# Mutating a minibinder against an Acidiphilium STAS domain

The target is a STAS domain-containing protein from Acidiphilium, possibly represented here by a single domain.

Target sequence: MSTTTDTTEQLMLDPILDLKAASPLAQALLARRGGDLRIDAGAVERLGGQCLQVLLSARATWEADGHAFRIGPMSDQMVASLDLFGVGPAAFQFQEDISA

Starting binder sequence: SKESKKKLLKILKVWFRLWTSVLKKSTVDKEDLKKTANALIELAKAITTGDPEELVKKVNEVMPKVDFLINEIVEKQIKKEKKKKKKKKKKKKK

The two are predicted to dock like this:
């Protein structure tokens, strides 16, 4: 049986990531678990604390799985919200592993 | 029981750090500050309750209230920062 897929999964975040969006966001992330994931936050207009917690938990989960979890691009609002919460945008960008 | 309380307290520590950052970096009006302080006091009372089941119940009731208030403060602060940038550019070139 041949290898079926080998591409990085992608997820585009909704513009409004408030309390109501936290459960759908978590479900969308879980549906993409099992491989590298790139998250597009370029359309985000609002980021609430609960959705931020979901993203932080997902980062920890992907890291434990040994897979890449990266958010990029980020809207200005996304960056500003992260800064207010004390979480810099670098928290979601794994340094590319230049392994030997 | 004791394990659930321990996990909840760890989660709450992360939340408090996030909330404190917002409160320190934002210009919060009197009404929002009062509402947020009252909700935090309610949460603090829930944490000091000795009954683990009541602790979990109370925290689950109060956490969404605090999160909602903090999110509104974030929204207002971002709008204020945008207004400040526009006003500076409008006032004069330098």
């Amino acid at each position: 049986m041949s290898t079926t897929t080998d591409t990085t999964e992608q997820l585009m975040l909704d513009p409004i990531l408030d309390l109501k969006a936290a459960s759908p966001l978590a479900q969308a992330l879980l549906a993409r678990r099992g491989g590298d994931l790139r998250i597009d936050a370029g359309a985000v207009e609002r980021l609430g604390g609960q959705c931020l917690q979901v993203l932080l938990s997902a980062r920890a989960t992907w890291e434990a799985d040994g897979h890449a979890f990266r958010i990029g691009p980020m809207s200005d609002q996304m960056v500003a919200s992260l800064d207010l919460f004390g979480v810099g945008p670098a928290a979601f960008q794994f340094q590319e592993d230049i392994s030997a | 029981s004791k394990e659930s309380k321990k996990k909840l307290l760890k989660i709450l520590k992360v939340w408090f750090r996030l909330w404190t950052s917002v409160l320190k970096k934002s210009t919060v009006d009197k009404e929002d500050l009062k509402k947020t302080a009252n909700a935090l006091i309610e949460l603090a009372k829930a944490i000091t309750t000795g009954d683990p089941e009541e602790l979990v119940k109370k925290v689950n009731e109060v956490m969404p209230k605090v999160d909602f208030l903090i999110n509104e403060i974030v929204e207002k602060q971002i709008k204020k920062e945008k207004k400040k940038k526009k006003k500076k550019k409008k006032k004069k070139k330098k």

The site combines helical target residues, including Gly49, Gln50, Leu52, Gln53, Leu84 and Phe85, with loop residues such as Arg46, Gly48 and Gly86. The 94-residue binder faces it with helices 1 and 3. All structures and binding outcomes here are computed, and none is measured experimentally. Each mutant is made from and compared with the reference, the best design up to that point.

## 1. Val22 to Leu

Binder Val22, in helix 1, rests on target Leu84 and Phe85 and shares a backbone hydrogen bond with Leu84. With leucine here, the binder is predicted to bind far less strongly. No reliable pose emerges, perhaps because the longer side chain crowds the backbones apart.

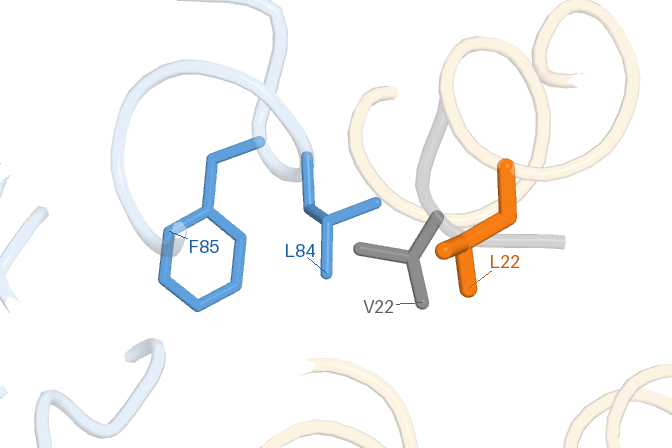
Val22 to Leu beside target Leu84 and Phe85, with the old side chain gray, the new one orange and target residues blue. These views use one predicted model apiece and draw its polar contacts as dashes; the description keeps to bonds found in a majority of the models.

## 2. Ile70 to Thr

Binder Ile70, in helix 3, lies against target Phe85. The threonine mutant is expected to bind much more loosely. Its placement is uncertain, and a smaller, polar side chain probably covers the aromatic ring poorly.

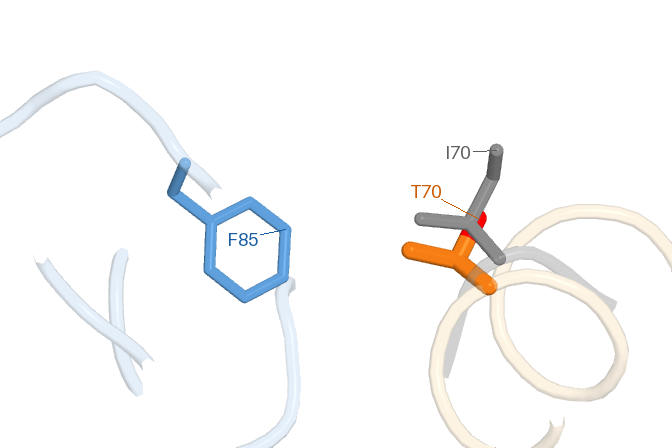
Ile70 to Thr, overlaid on the reference pose, near target Phe85.

## 3. Ser21 to Ile

Binder Ser21, in helix 1, touches target Phe85 and hydrogen-bonds to the backbone of Leu84 and Gly86. The isoleucine form has a far weaker predicted grip. It finds no dependable pose, plausibly because hydrocarbon bulk replaces the hydroxyl that satisfies the target backbone.

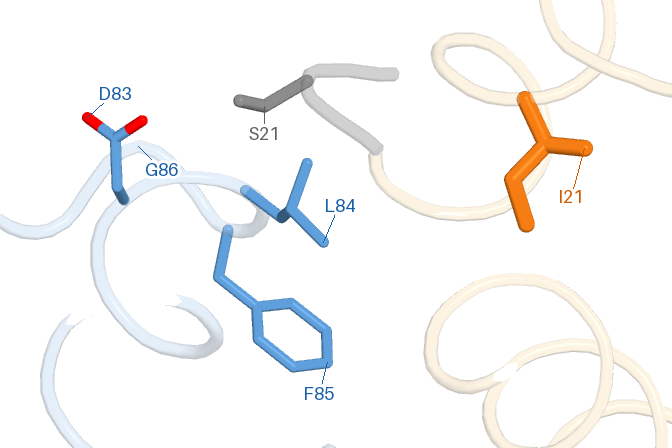
Ser21 to Ile, overlaid on the reference pose, near target Leu84, Phe85 and Gly86.

## 4. Leu18 to Ile

Binder Leu18, in helix 1, nestles against target Leu52 and Phe85. Computed affinity is far lower with isoleucine, and the complex cannot be modelled with confidence. Since these residues are isomers, shape is the likely cause: isoleucine branches right beside the backbone.

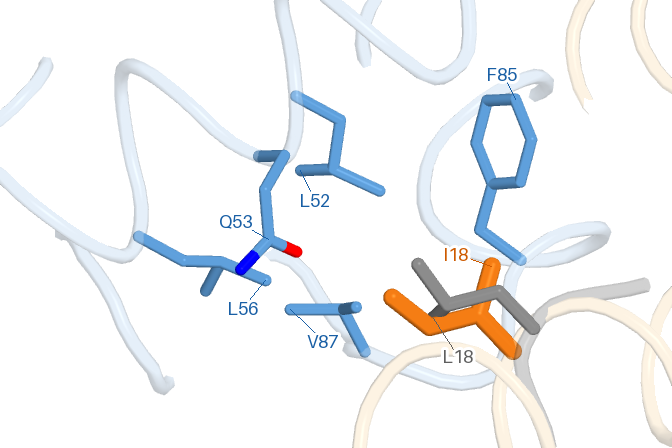
Leu18 to Ile near target Leu52, Gln53 and Phe85.

## 5. Val22 to Phe

Binder Val22, which contacts target Leu84 and Phe85, now becomes aromatic. The mutant shows greatly reduced predicted binding and no trustworthy pose. As with leucine, the space seems too tight for a larger residue.

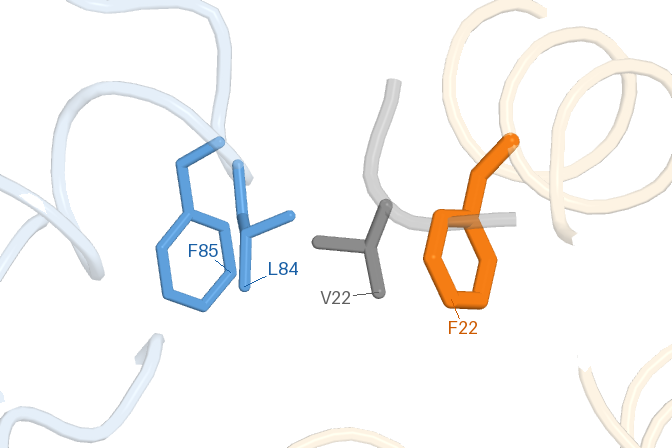
Val22 to Phe, overlaid on the reference pose, beside target Leu84 and Phe85.

## 6. Glu75 to Gln

Binder Glu75, in helix 3, lies against target Arg46 and forms a salt bridge with it. Glutamine improves predicted affinity, and this mutant becomes the reference. Gln75 still touches Arg46, while binder Glu72 takes over the salt bridge. Removing one of two nearby negative charges may ease repulsion, though the contacts leave the cause open.

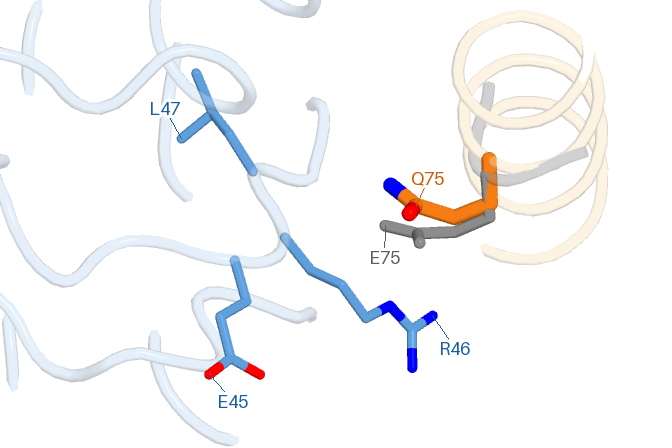
Glu75 to Gln near target Glu45, Arg46 and Leu47.

## 7. Thr36 to Val

Binder Thr36, in helix 2, has no persistent contact with the target. Given valine instead, the binder is expected to bind far less strongly, and its pose becomes uncertain. Interface contacts do not explain this, but losing the hydroxyl may disturb the binder's own fold.

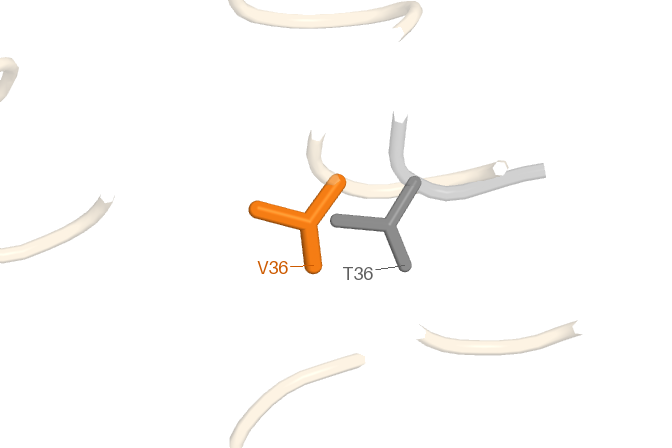
Thr36 to Val, overlaid on the reference pose, with no target residue close enough to draw.

## 8. Arg17 to Lys

Binder Arg17, in helix 1, also lacks a steady target contact. The lysine mutant is modelled to bind about as tightly as the reference and is not retained. Lys17 keeps the charge and likewise makes no lasting contact. The salt bridge from binder Glu72 to target Arg46 disappears, suggesting that it contributes little.

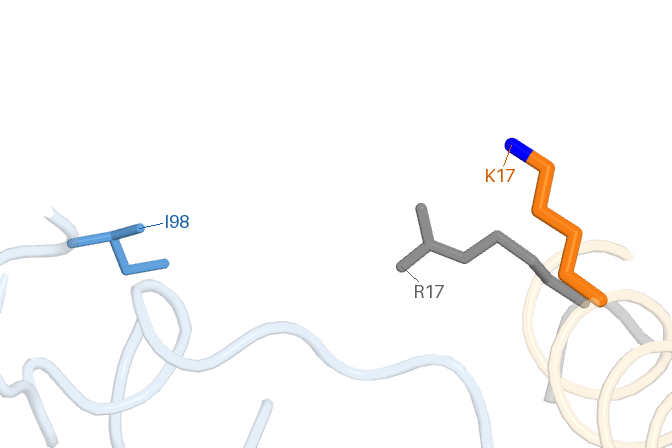
Arg17 to Lys with target Ile98.

## 9. Val66 to Leu

Binder Val66 sits in helix 3 without consistently touching the target. The leucine form is predicted to grip much less tightly.

Leu66 stays off the target too, but other contacts change. Binder Asn71 loses target Gly48 and Gly49, and binder Asp67 loses its hydrogen bond to the backbone of target Gln50. Binder Ile11, Trp19 and Ile70 gain contacts with target Gln53, Phe85 and Leu84, respectively, apparently without compensating. The added bulk may alter how the binder's helices pack.

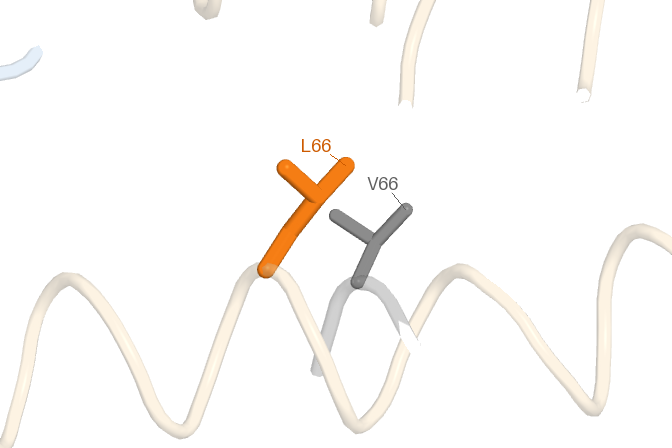
Val66 to Leu, with the old binder overlaid on the new pose and no target residue close enough to draw.

## 10. Asn71 to His

Binder Asn71, in helix 3, sits against target Gly48 and hydrogen-bonds to the backbone of Gly49. Predicted affinity is far lower with histidine, and no convincing pose is found. Glycines let a small amide approach the backbone closely, which a bulkier ring probably cannot reproduce.

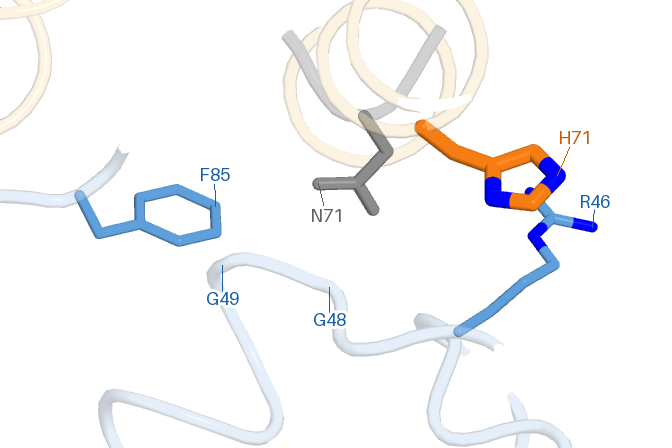
Asn71 to His, overlaid on the reference pose, near target Arg46, Gly48 and Gly49.

## 11. Trp15 to Gln

In the reference, binder Trp15 of helix 1 leans on target Gln53. The glutamine mutant shows greatly improved predicted binding and becomes the reference, carrying Gln75 with it.

Gln15 keeps that contact and hydrogen-bonds to target Gln50, Gln53 and the backbone of Gly49. Binder Ile11 and Val14 also engage target Gln53, while binder Ile70 leaves target Phe85. An amide that both donates and accepts hydrogen bonds seems to suit this polar patch better than a large indole.

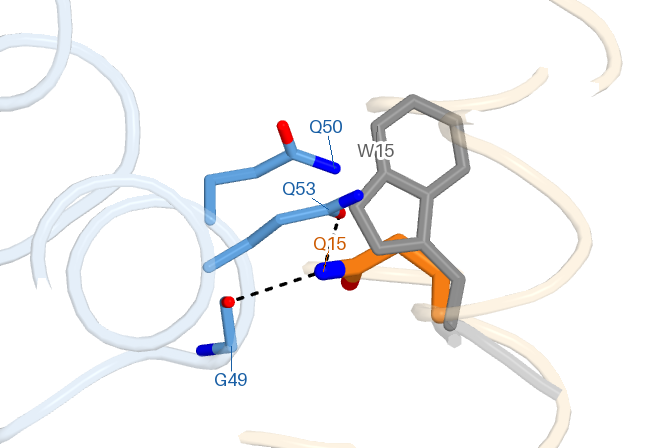
Trp15 to Gln among target Gly49, Gln50 and Gln53.

## 12. Asp67 to Ser

Binder Asp67, in helix 3, now only grazes target Leu19, Gly49 and Gln50. Serine sharply weakens predicted affinity and leaves the pose unresolved. Such faint contacts do not account for so large an effect.

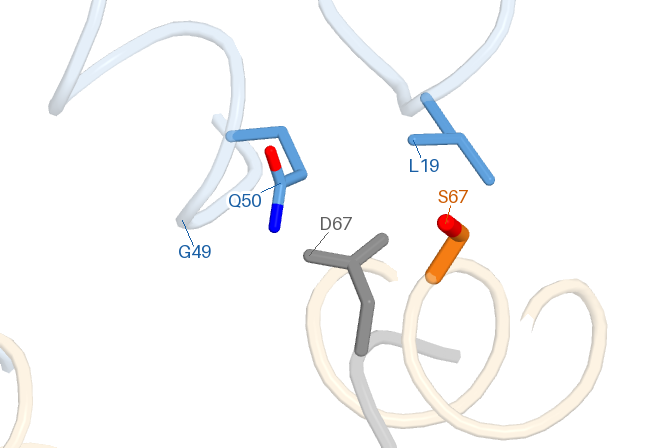
Asp67 to Ser, overlaid on the reference pose, near target Leu19, Gly49 and Gln50.

## 13. Ile11 to Arg

Binder Ile11, in helix 1, touches target Gln53 and hydrogen-bonds to it through its own backbone. With arginine, the binder is predicted to bind about as strongly, so the reference stands. Arg11 keeps both interactions, probably because the backbone bond needs no particular side chain.

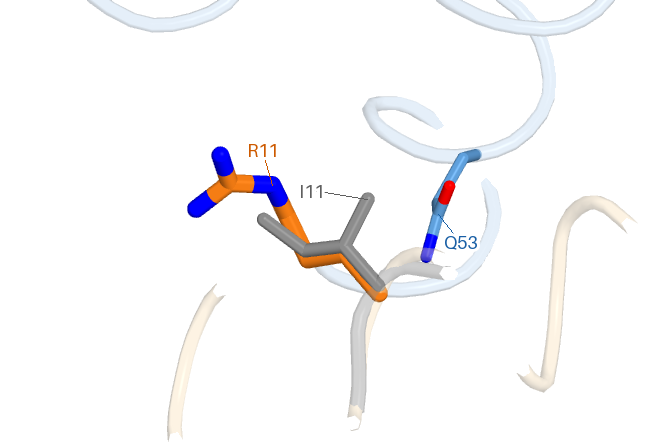
Ile11 to Arg beside target Gln53.

## 14. Val14 to Ile

Binder Val14, in helix 1, lies against target Gln53. The isoleucine mutant is expected to bind far more loosely.

Ile14 still meets Gln53, and binder Gln15, Ser21 and Ile70 gain contacts at target Gly49 or Phe85. However, binder Asn71 loses target Gly48 and Gly49, and binder Val74 loses target Phe85. The extra carbon may tilt the binder enough to unseat helix 3.

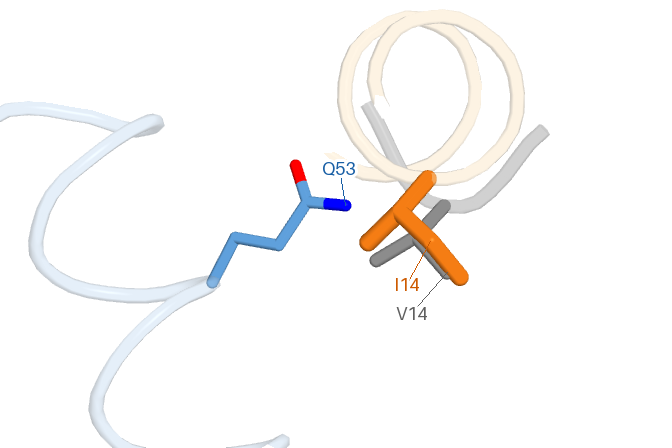
Val14 to Ile beside target Gln53.

## 15. Leu18 to Met

Binder Leu18 still contacts target Leu52 and Phe85. The methionine form has about the same predicted grip and is not carried forward. Met18 keeps both partners, although binder Ile78 loses target Leu84. Like leucine and unlike isoleucine, methionine is unbranched next to the backbone, which may be why it fits.

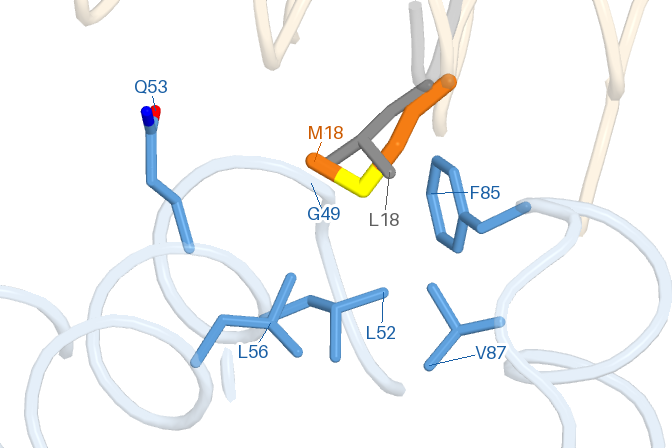
Leu18 to Met near target Leu52, Gln53 and Phe85.

## 16. Val14 to His

Binder Val14, resting on target Gln53, is replaced by a polar ring. Computed affinity is far lower.

His14 still touches Gln53, but the pose shifts. Binder Ile11 and Val22 lose their backbone hydrogen bonds to target Gln53 and Leu84, and binder Asn71 no longer rests on target Gly48. New contacts form from binder Trp19 and Ser21 to target Phe85, and from binder Met63 to target Gln50. As with isoleucine, extra size seems to displace interactions elsewhere.

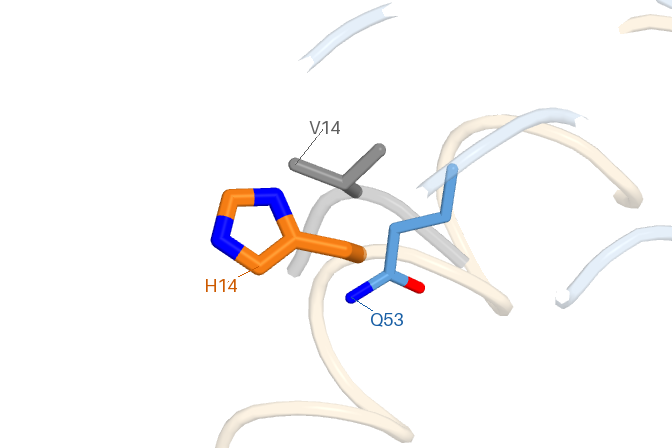
Val14 to His beside target Gln53.

## What the target wants from a binder

The best design carries Glu75 to Gln and Trp15 to Gln. It is predicted to bind far better than the starting binder, with a confidently modelled interface.

Final binder sequence: SKESKKKLLKILKVQFRLWTSVLKKSTVDKEDLKKTANALIELAKAITTGDPEELVKKVNEVMPKVDFLINEIVQKQIKKEKKKKKKKKKKKKK

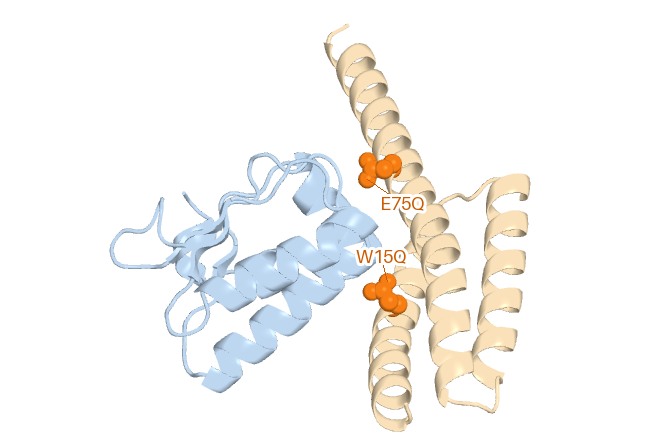
The final complex, with the target pale blue, the binder pale orange and the side chains that differ from the start as orange spheres.

Over target Leu52, Leu84 and Phe85, the predictions favor closely fitted hydrophobic binder residues: leucine or methionine at 18 and valine at 22. Isoleucine is preferred to threonine at 70, although its direct contact is absent from the final model. Binder Val74, Gln77 and Ile78 also cover target Leu84, and binder Lys25 forms a salt bridge with target Asp83, but these positions are untested.

Around that patch, the predictions favor polar binder side chains that reach the target backbone: Ser21 at Leu84 and Gly86, and Asn71 and Gln15 at Gly49. Gln15 also pairs with the target's glutamines, and neutral Gln75 is preferred beside target Arg46. Binder positions 11 and 17 tolerate arginine and lysine, respectively.

The predictions argue against added bulk at binder positions 14, 21, 22, 66 and 71, and against branching near the backbone at 18. They also favor keeping binder Thr36 and Asp67, even though these residues make little or no contact with the target.